A binder for this site on an actinomycete 2,3,4,5-tetrahydropyridine-2,6-dicarboxylate N-acetyltransferase had to match a chemically mixed surface. A largely polar helix, acidic at one end and basic at the other, lay beside strands and loops bearing leucine, methionine and arginine. Covering the nonpolar groups of such a surface also strips water from their charged neighbours, a cost that the interface has to repay.

The target sequence was: MTSSDAQIISVPTYGTPVVDDSCYIAPGGRLAGDVTLHANVGIWFNAVLRGDYEPIVIGEGSNIQDNVSGHVDTGYPLTLGKNVSVGHNAVIHGCTVEDDCLIGMHATVMNGAVIGKGSLVAAGALVLEGTIVPPGSLVAGVPAKVRRELTPEEQEAVRQNAANYRKRLEIYKAEATA

The starting minibinder, 67 residues long, was: GEDYSDEEVRRIISDNPVIRGMFRIFVDIYYGDPDNLTEEEFLEYARIFIDLAERRGGFDYLFFALF

Predicted structure:
């Protein structure tokens, strides 16, 4: 479901975004160029994904929250795994975010960074270029450092955020269809 | 906010593993080391956490606001 106020933009040379029919794109959402959204992805209000040098791929069940900016650089595609949450006003730039991660609101993840499966990047953190975060990590600060390993219960709490956004996605899709 | 007894606060935090995990992350981010809380610190931070959740419509919505 693409809201009437959302934009899917073809960029010569880089292509047209490919959006699974199950996705929701909220008002103000913008996708440009080489962007692929897999099943049940939510692009929330005013989020922008621009794939005009390298591809952007957003895995199934992931949510890109309000005012998120996603961009790439030559040699630095943007790839999110399954059930990734990207918090309000975050910047995800030329990085890899593996399954089940939560990128906290207003955090920045820079080119070449890899956020390992099941990790939490705390609100406002700055993950510098090329940073490799092991799976199940808590990452915080400016510049961001791996603080510790998350416990199994903490990792489950992180996964719950994507599950909650999955429920909210169905609510907003139903409202838009009515 | 609600006026929960200390026992009620402990139950709210302890009975649901997802809420326990959220609380530990909340403590670590905002106050520090969740493994070295005094009983007084635990209750203080837990009351703040519960109040935040209640103001936002429950724990299901808490991550929308805090992380």
């Amino acid at each position: 479901m693409t809201s009437s106020d959302a934009q899917i933009i073809s960029v010569p040379t880089y292509g047209t975004p490919v959006v699974d029919d199950s996705c929701y794109i909220a008002p103000g959402g913008r996708l440009a160029g080489d962007v692929t959204l897999h099943a049940n992805v939510g692009i929330w209000f005013n989020a922008v994904l621009r794939g005009d040098y390298e591809p952007i791929v957003i895995g199934e069940g992931s949510n890109i929250q309000d005012n998120v900016s996603g961009h790439v650089d030559t040699g630095y595609p943007l790839t999110l795994g399954k059930n990734v949450s990207v918090g309000h006003n975050a910047v995800i730039h030329g990085c890899t975010v593996e399954d089940d991660c939560l990128i906290g609101m207003h955090a920045t993840v820079m080119n070449g960074a890899v956020i390992g499966k099941g990790s939490l990047v705390a609100a406002g953190a700055l993950v510098l270029e090329g940073t490799i975060v092991p799976p199940g990590s808590l990452v915080a600060g400016v510049p961001a450092k791996v603080r510790r390993e998350l416990t199994p219960e903490e990792q489950e709490a992180v996964r719950q955020n994507a599950a909650n956004y999955r429920k909210r996605l169905e609510i907003y899709k139903a409202e838009a269809t009515a | 906010g609600e006026d929960y007894s200390d026992e009620e606060v402990r139950r709210i935090i302890s009975d649901n593993p997802v809420i326990r995990g959220m609380f530990r992350i909340f403590v670590d981010i905002y106050y520090g080391d969740p493994d070295n809380l005094t009983e007084e610190e635990f209750l203080e931070y837990a009351r703040i956490f519960i109040d935040l959740a209640e103001r936002r419509g429950g724990f299901d919505y808490l991550f929308f606001a805090l992380f």

All structures and effects described here came from computational prediction, and none was confirmed by experiment. The starting binder met the target through its second and fourth helices and its terminal residue, Phe67. In each round, substitutions were made in the template, the best design up to that point, and the variant was compared with it.

Round 1 introduced R20K/G21V into the second helix. Binder Arg20 had formed a salt bridge with target Glu153, while Gly21 lay just within reach of target Glu153, Glu154 and Ala157. The variant's predicted engagement with the target faded sharply, and it was set aside. No reliable pose emerged, but a plausible cause was crowding, since a branched valine needs room that glycine does not.

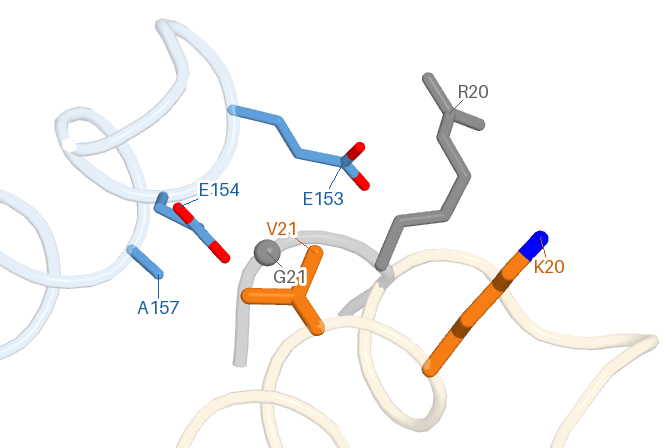
R20K/G21V beside target Glu153, Glu154 and Ala157, with old side chains in gray, new ones in orange and target residues in blue. Here and below, any dashes link polar atoms that lie close in one sampled model; some don't hold up in repeat predictions, and the text doesn't count them.

Round 2 tested R24Q/Y61F. Arg24, in the binder's second helix, had rested against target Glu154 and paired with its charge, despite the nearby positive charge of target Arg148. Tyr61, in the fourth helix, had leaned on target Arg168. The variant was dropped as a weaker predicted binder. It could not be placed with confidence; neutral glutamine would have forfeited the salt bridge, although removal of the tyrosine hydroxyl may also have mattered.

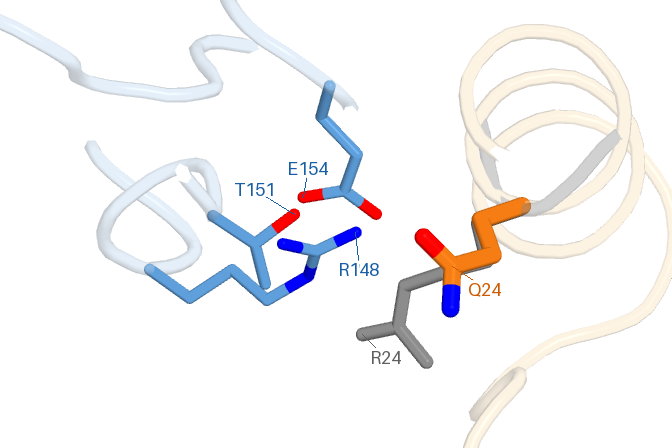
R24Q, overlaid on the template's pose, with target Arg148, Thr151 and Glu154.

Round 3 combined I25Q/D28N/F63L. In the second helix, Ile25 had contacted target Leu120 and Glu154, and Asp28 had touched target Leu138 while forming salt bridges with Arg147 and Arg148. Phe63, in the fourth helix, had covered target Ala157 and Asn161. Had the binder taken on these substitutions, the expected result would have been a large loss of binding. The complex became uncertain, and the effects of a more polar side chain, a lost charge and a missing ring could not be separated.

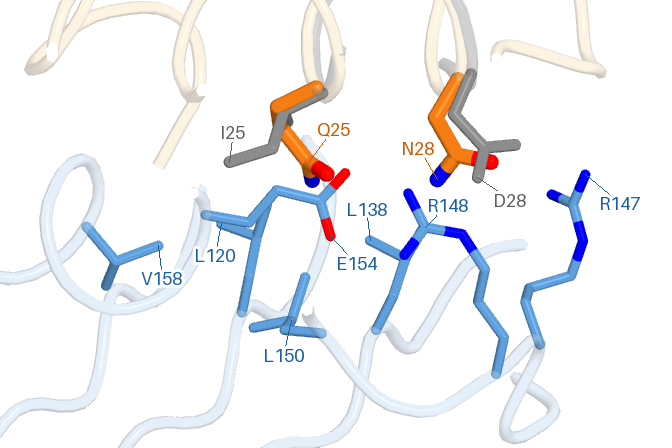
I25Q/D28N, overlaid on the template's pose, with target Leu120, Leu138, Arg147, Arg148 and Glu154.

Round 4 made the single substitution F64D in the fourth helix, where the phenylalanine had lain against target Asn164 and Tyr165. All told, the variant was predicted to bind more strongly, and it became the template. Asp64 stayed against target Tyr165, hydrogen-bonded to it and formed a salt bridge with target Arg168. Binder Phe67 also gained a main-chain hydrogen bond with target Ala123. A carboxylate probably suited this polar, basic end of the target helix better than a ring that could only cover it.

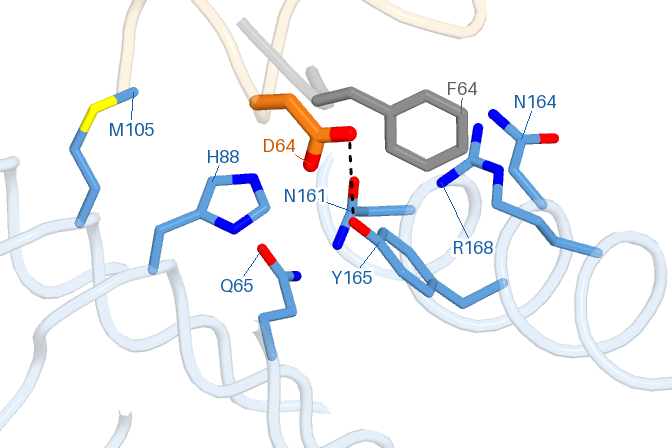
F64D with target Met105, Asn161, Asn164, Tyr165 and Arg168.

Round 5 paired R20K/A65V, replacing the arginine bridged to target Glu153 and a fourth-helix alanine that grazed target Met105. Modelled engagement intensified, and both substitutions were carried forward. Lys20 rested on target Glu153 without a salt bridge, and Val65 remained marginal. Binder Val18 and Phe67 reached target Glu156 and Leu102, respectively, while Pro17, Asp60 and Asp64 gave up some contact. The binder may have settled differently, though neither substitution could be credited alone. The tolerance of lysine here pointed to G21V as the likelier liability in round 1.

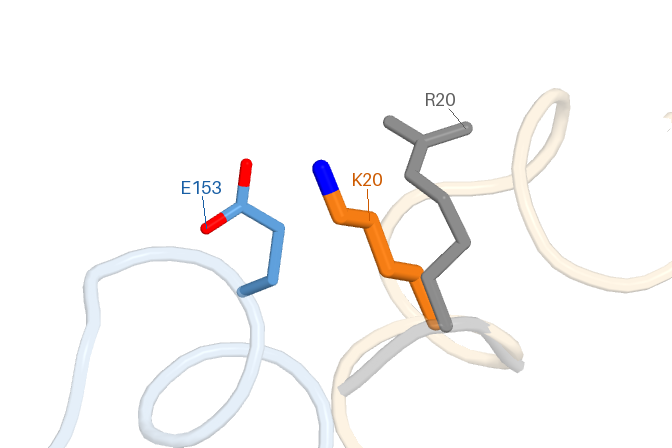
R20K beside target Glu153.

Round 6 placed V18A/M22L in the second helix. Val18 had touched target Glu156, Ala157 and Gln160, whereas Met22 had only brushed Ala157. Predicted to bind better, the variant was kept as the template. Ala18 retained target Glu156 and Gln160, Leu22 stayed peripheral, and target Ala157 now met binder Phe67. A smaller residue at position 18 may have eased the approach to the target helix, but a contribution from leucine could not be excluded.

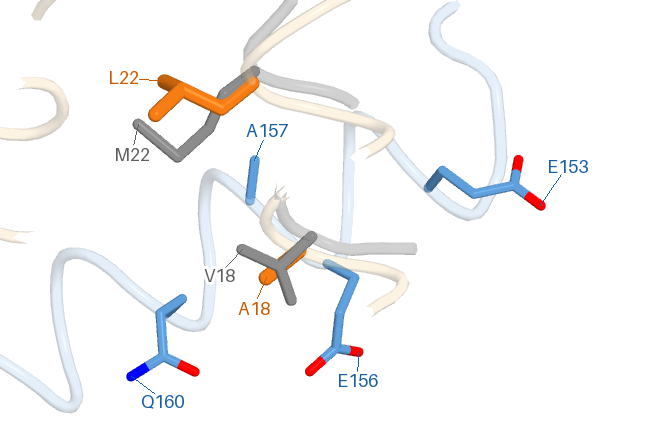
V18A/M22L with target Glu153, Glu156, Ala157 and Gln160.

Round 7 tried K20R/I25L, at positions that had contacted target Glu153 and the target's Leu120 and Glu154, respectively. Adopting the pair would have meant a predicted loss of binding, so the template stood. Arg20 recovered its salt bridge and Leu25 kept the partners of isoleucine, but binder Phe67 left target Ala157. That lost packing may have contributed; an added salt bridge, at any rate, did not guarantee a better design.

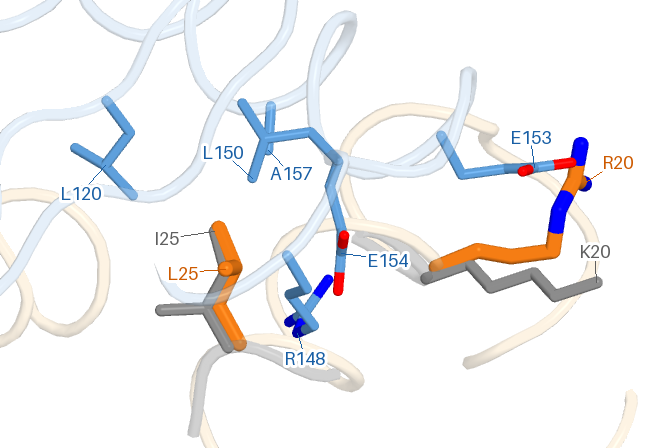
K20R/I25L with target Leu120, Glu153, Glu154 and Ala157.

Round 8 introduced R24K/D28E/F63Y. In the template, Arg24 paired with target Glu154, Asp28 paired with target Arg148, and Phe63 lay over target Ala157 and Gln160. Overall, the variant was computed to bind far more weakly and was discarded. It yielded no dependable pose. Because every charge was preserved, the loss suggested that the reach and shape of the charged side chains mattered, or that the added hydroxyl was poorly accommodated.

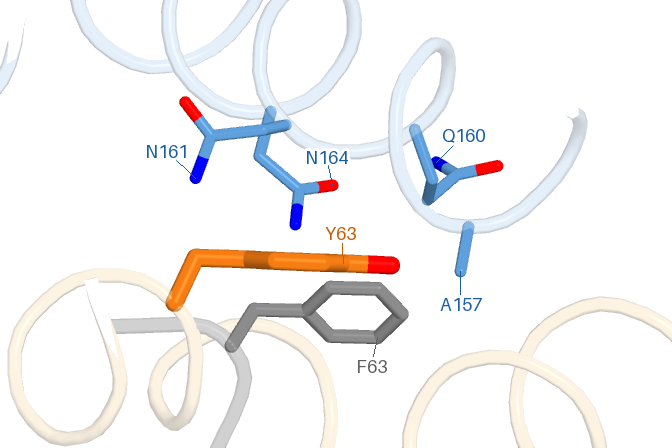
F63Y with target Ala157, Gln160, Asn161 and Asn164.

Round 9 tested R24A/I25E, altering neighbours that had both touched target Glu154, with Ile25 also reaching target Leu120. Predicted engagement fell steeply, leaving the template unchanged. No trustworthy contacts could be read. The substitutions would have removed a positive partner of target Glu154 and set a negative charge beside it, probably causing repulsion while sacrificing nonpolar packing.

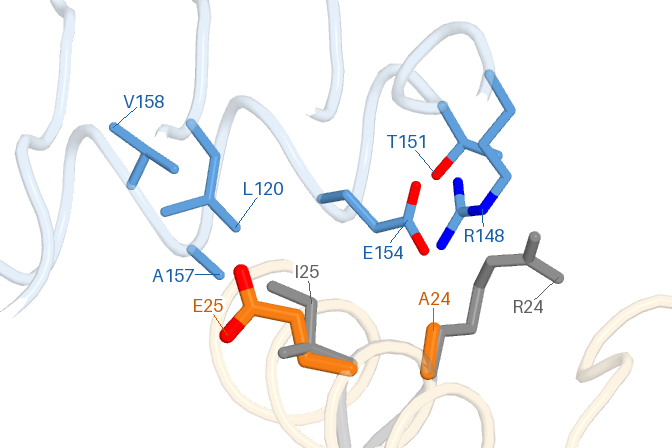
R24A/I25E, overlaid on the template's pose, with target Leu120, Arg148 and Glu154.

Round 10 made Y61E/F63S in the fourth helix. Tyr61 by then had no persistent partner on the target, while Phe63 still covered target Ala157 and Gln160. The prediction showed neither clear gain nor clear loss, and the template was retained. Glu61 remained unengaged, but Ser63 hydrogen-bonded to target Asn161 and binder Asp60 to target Asn164, as Phe67 lost target Ala157. The new polar contacts may have roughly offset the lost aromatic packing.

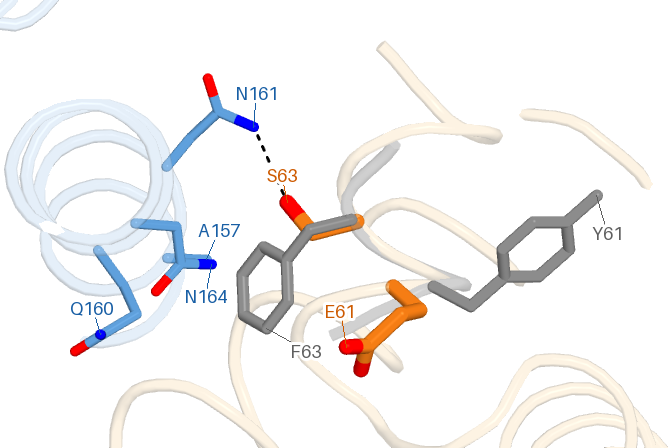
Y61E/F63S with target Ala157, Gln160, Asn161 and Asn164.

Round 11 combined K20Y/R24N/F63D, replacing the lysine on target Glu153, the arginine paired with target Glu154 and the ring over target Ala157 and Gln160. Had these been adopted, a severe loss of binding would have been expected. The binder's position was unresolved. Removing two positive charges and adding a negative one plausibly made it a poorer match for the acidic stretch of the target helix.

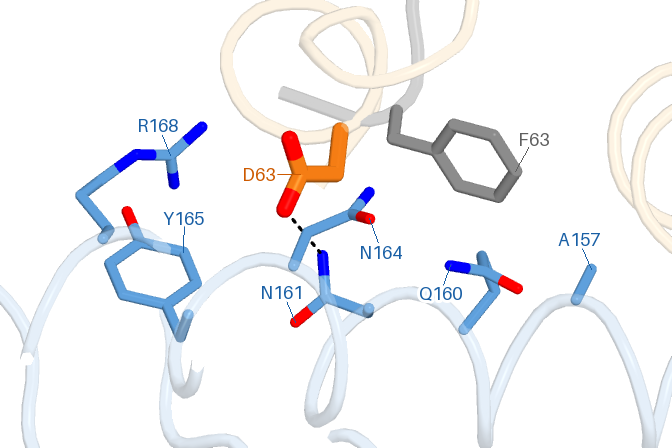
F63D with target Ala157, Gln160, Asn161 and Asn164.

Round 12 examined I25T/P34A. Ile25 had sat against target Leu120 and Glu154, and Pro34, in a binder loop, had skimmed target Arg148. All told, the variant was modelled as binding much more weakly, and it was rejected. With no reliable complex, two explanations remained open: the smaller, polar threonine may have covered target Leu120 poorly, or the loop may have loosened without proline.

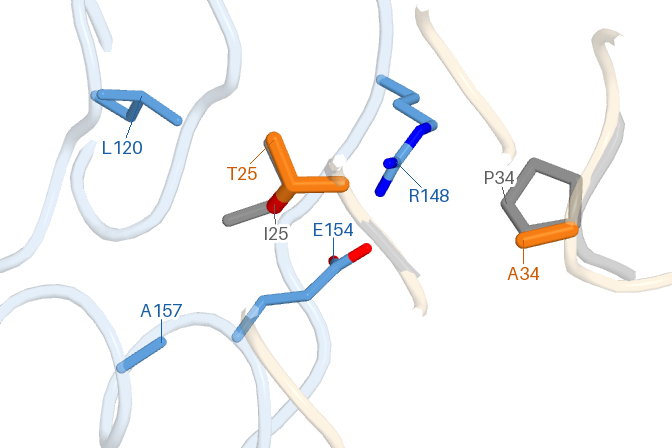
I25T/P34A, overlaid on the template's pose, with target Leu120, Arg148 and Glu154.

Round 13 introduced E2R/S14N/V65A. Glu2, in the binder's opening loop, and Ser14, in its first helix, had made no lasting contact with the target, and Val65 had scarcely reached target Met105. Predicted engagement strengthened, and the variant became the template. Arg2 and Asn14 likewise stayed off the interface, and the restored Ala65 remained at its edge, so the contacts did not explain the gain.

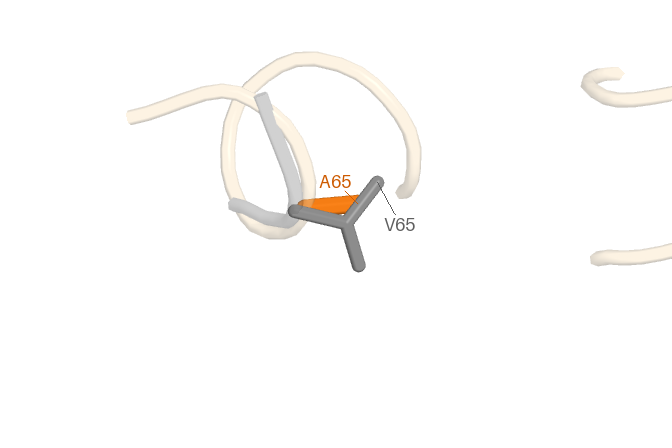
V65A, with no target residue near enough to be drawn.

Round 14 tested G21Y/D60L/F63Y. Gly21 had lightly touched target Glu153, Glu154 and Ala157; in the fourth helix, Asp60 had grazed target Asn164 and Phe63 had rested on target Ala157 and Gln160. The variant was dropped, its predicted binding being far worse. No convincing pose was found. As in round 1, bulk at position 21 may have held the helices apart, although the other substitutions could have shared the blame.

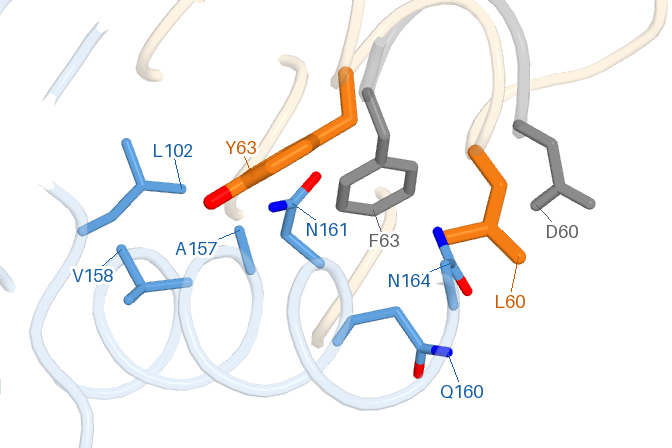
D60L/F63Y, overlaid on the template's pose, with target Ala157, Gln160, Asn161 and Asn164.

Round 15 brought together R10K/I25L/I29R. Ile25 had contacted target Leu120 and Glu154. Arg10, in the first helix, had no stable target partner, nor did Ile29 in the second, although it had touched target Ala122 at the outset. Taking on these substitutions gave a predicted improvement in binding and a new template. Leu25 kept the same partners, and Lys10 and Arg29 acquired none, leaving the gain unexplained by contacts. Leucine was evidently acceptable in this setting, which cast suspicion on K20R in round 7.

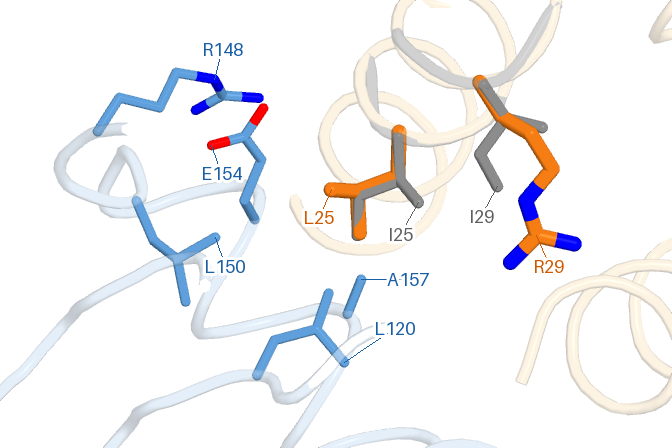
I25L/I29R with target Leu120, Arg148, Leu150 and Glu154.

Round 16 made F63Q alone, removing the ring that lay on target Ala157 and Gln160. On balance, the variant was predicted to bind more weakly, and phenylalanine was retained. Gln63 hydrogen-bonded to the backbone of target Ala157 and pressed against target Asn161, which binder Phe67 no longer touched; binder Asp60 met target Asn164. These contacts apparently compensated for the ring less fully than those of the serine-bearing variant in round 10.

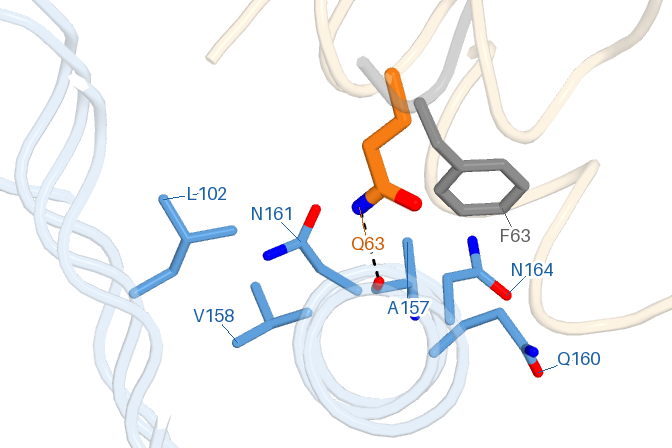
F63Q with target Ala157, Gln160, Asn161 and Asn164.

Round 17 tested R24D, reversing the charge of a side chain that had paired with target Glu154 while lying near target Arg148. Computed engagement faded markedly, and the template stood. Although no secure pose was obtained, the short, negative aspartate probably faced repulsion from target Glu154 that any attraction to Arg148 failed to offset. Every variant lacking Arg24 had fared worse, including the one with lysine, consistent with a need for both the charge and the geometry of arginine.

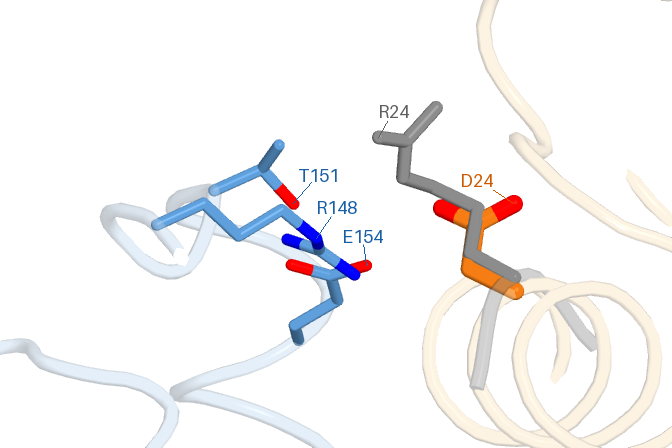
R24D, overlaid on the template's pose, with target Arg148, Thr151 and Glu154.

The best design was therefore that of round 15, carrying E2R/R10K/S14N/V18A/R20K/M22L/I25L/I29R/F64D. Its interface was modelled with confidence, and it was predicted to bind far better than the starting design.

Its sequence was: GRDYSDEEVKRIINDNPAIKGLFRLFVDRYYGDPDNLTEEEFLEYARIFIDLAERRGGFDYLFDALF

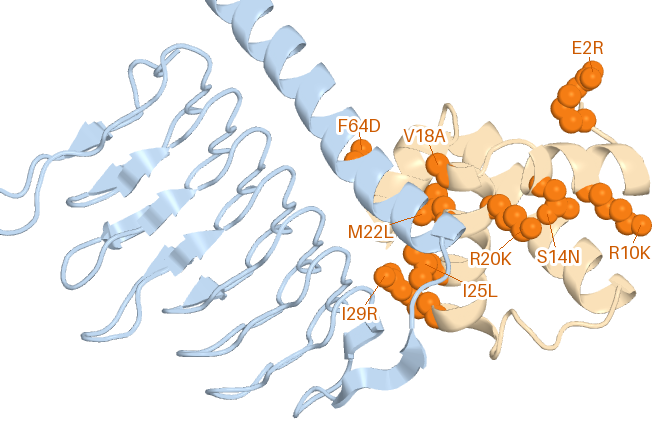
The whole final complex, with the target in pale blue, the binder in pale orange and side chains that differ from the start as orange spheres.

Taken together, the predictions favored a second helix that matched the target's charges, with Arg24 against target Glu154 and Asp28 against target Arg148, and that offered leucine or isoleucine at position 25 to target Leu120. Ala18 against target Glu156 and Gln160, and Lys20 against target Glu153, accompanied gains, though neither was tested alone. In the fourth helix, the predictions favored aspartate at position 64, facing target Arg168, and phenylalanine at position 63, over target Ala157 and Gln160, with serine there about equal when accompanied by Y61E. Binder Phe67, never substituted, lay among target Leu102, Leu120, Ala157 and Asn161 and made a main-chain hydrogen bond with Met105. The changes most clearly disfavored were charge reversal at binder position 24 and, less severely, glutamine at 63. On the weaker evidence of combined substitutions, the predictions also argued against other replacements of Arg24, bulk in place of Gly21, polar residues at 25, alteration of Asp28, and tyrosine, leucine or aspartate at 63.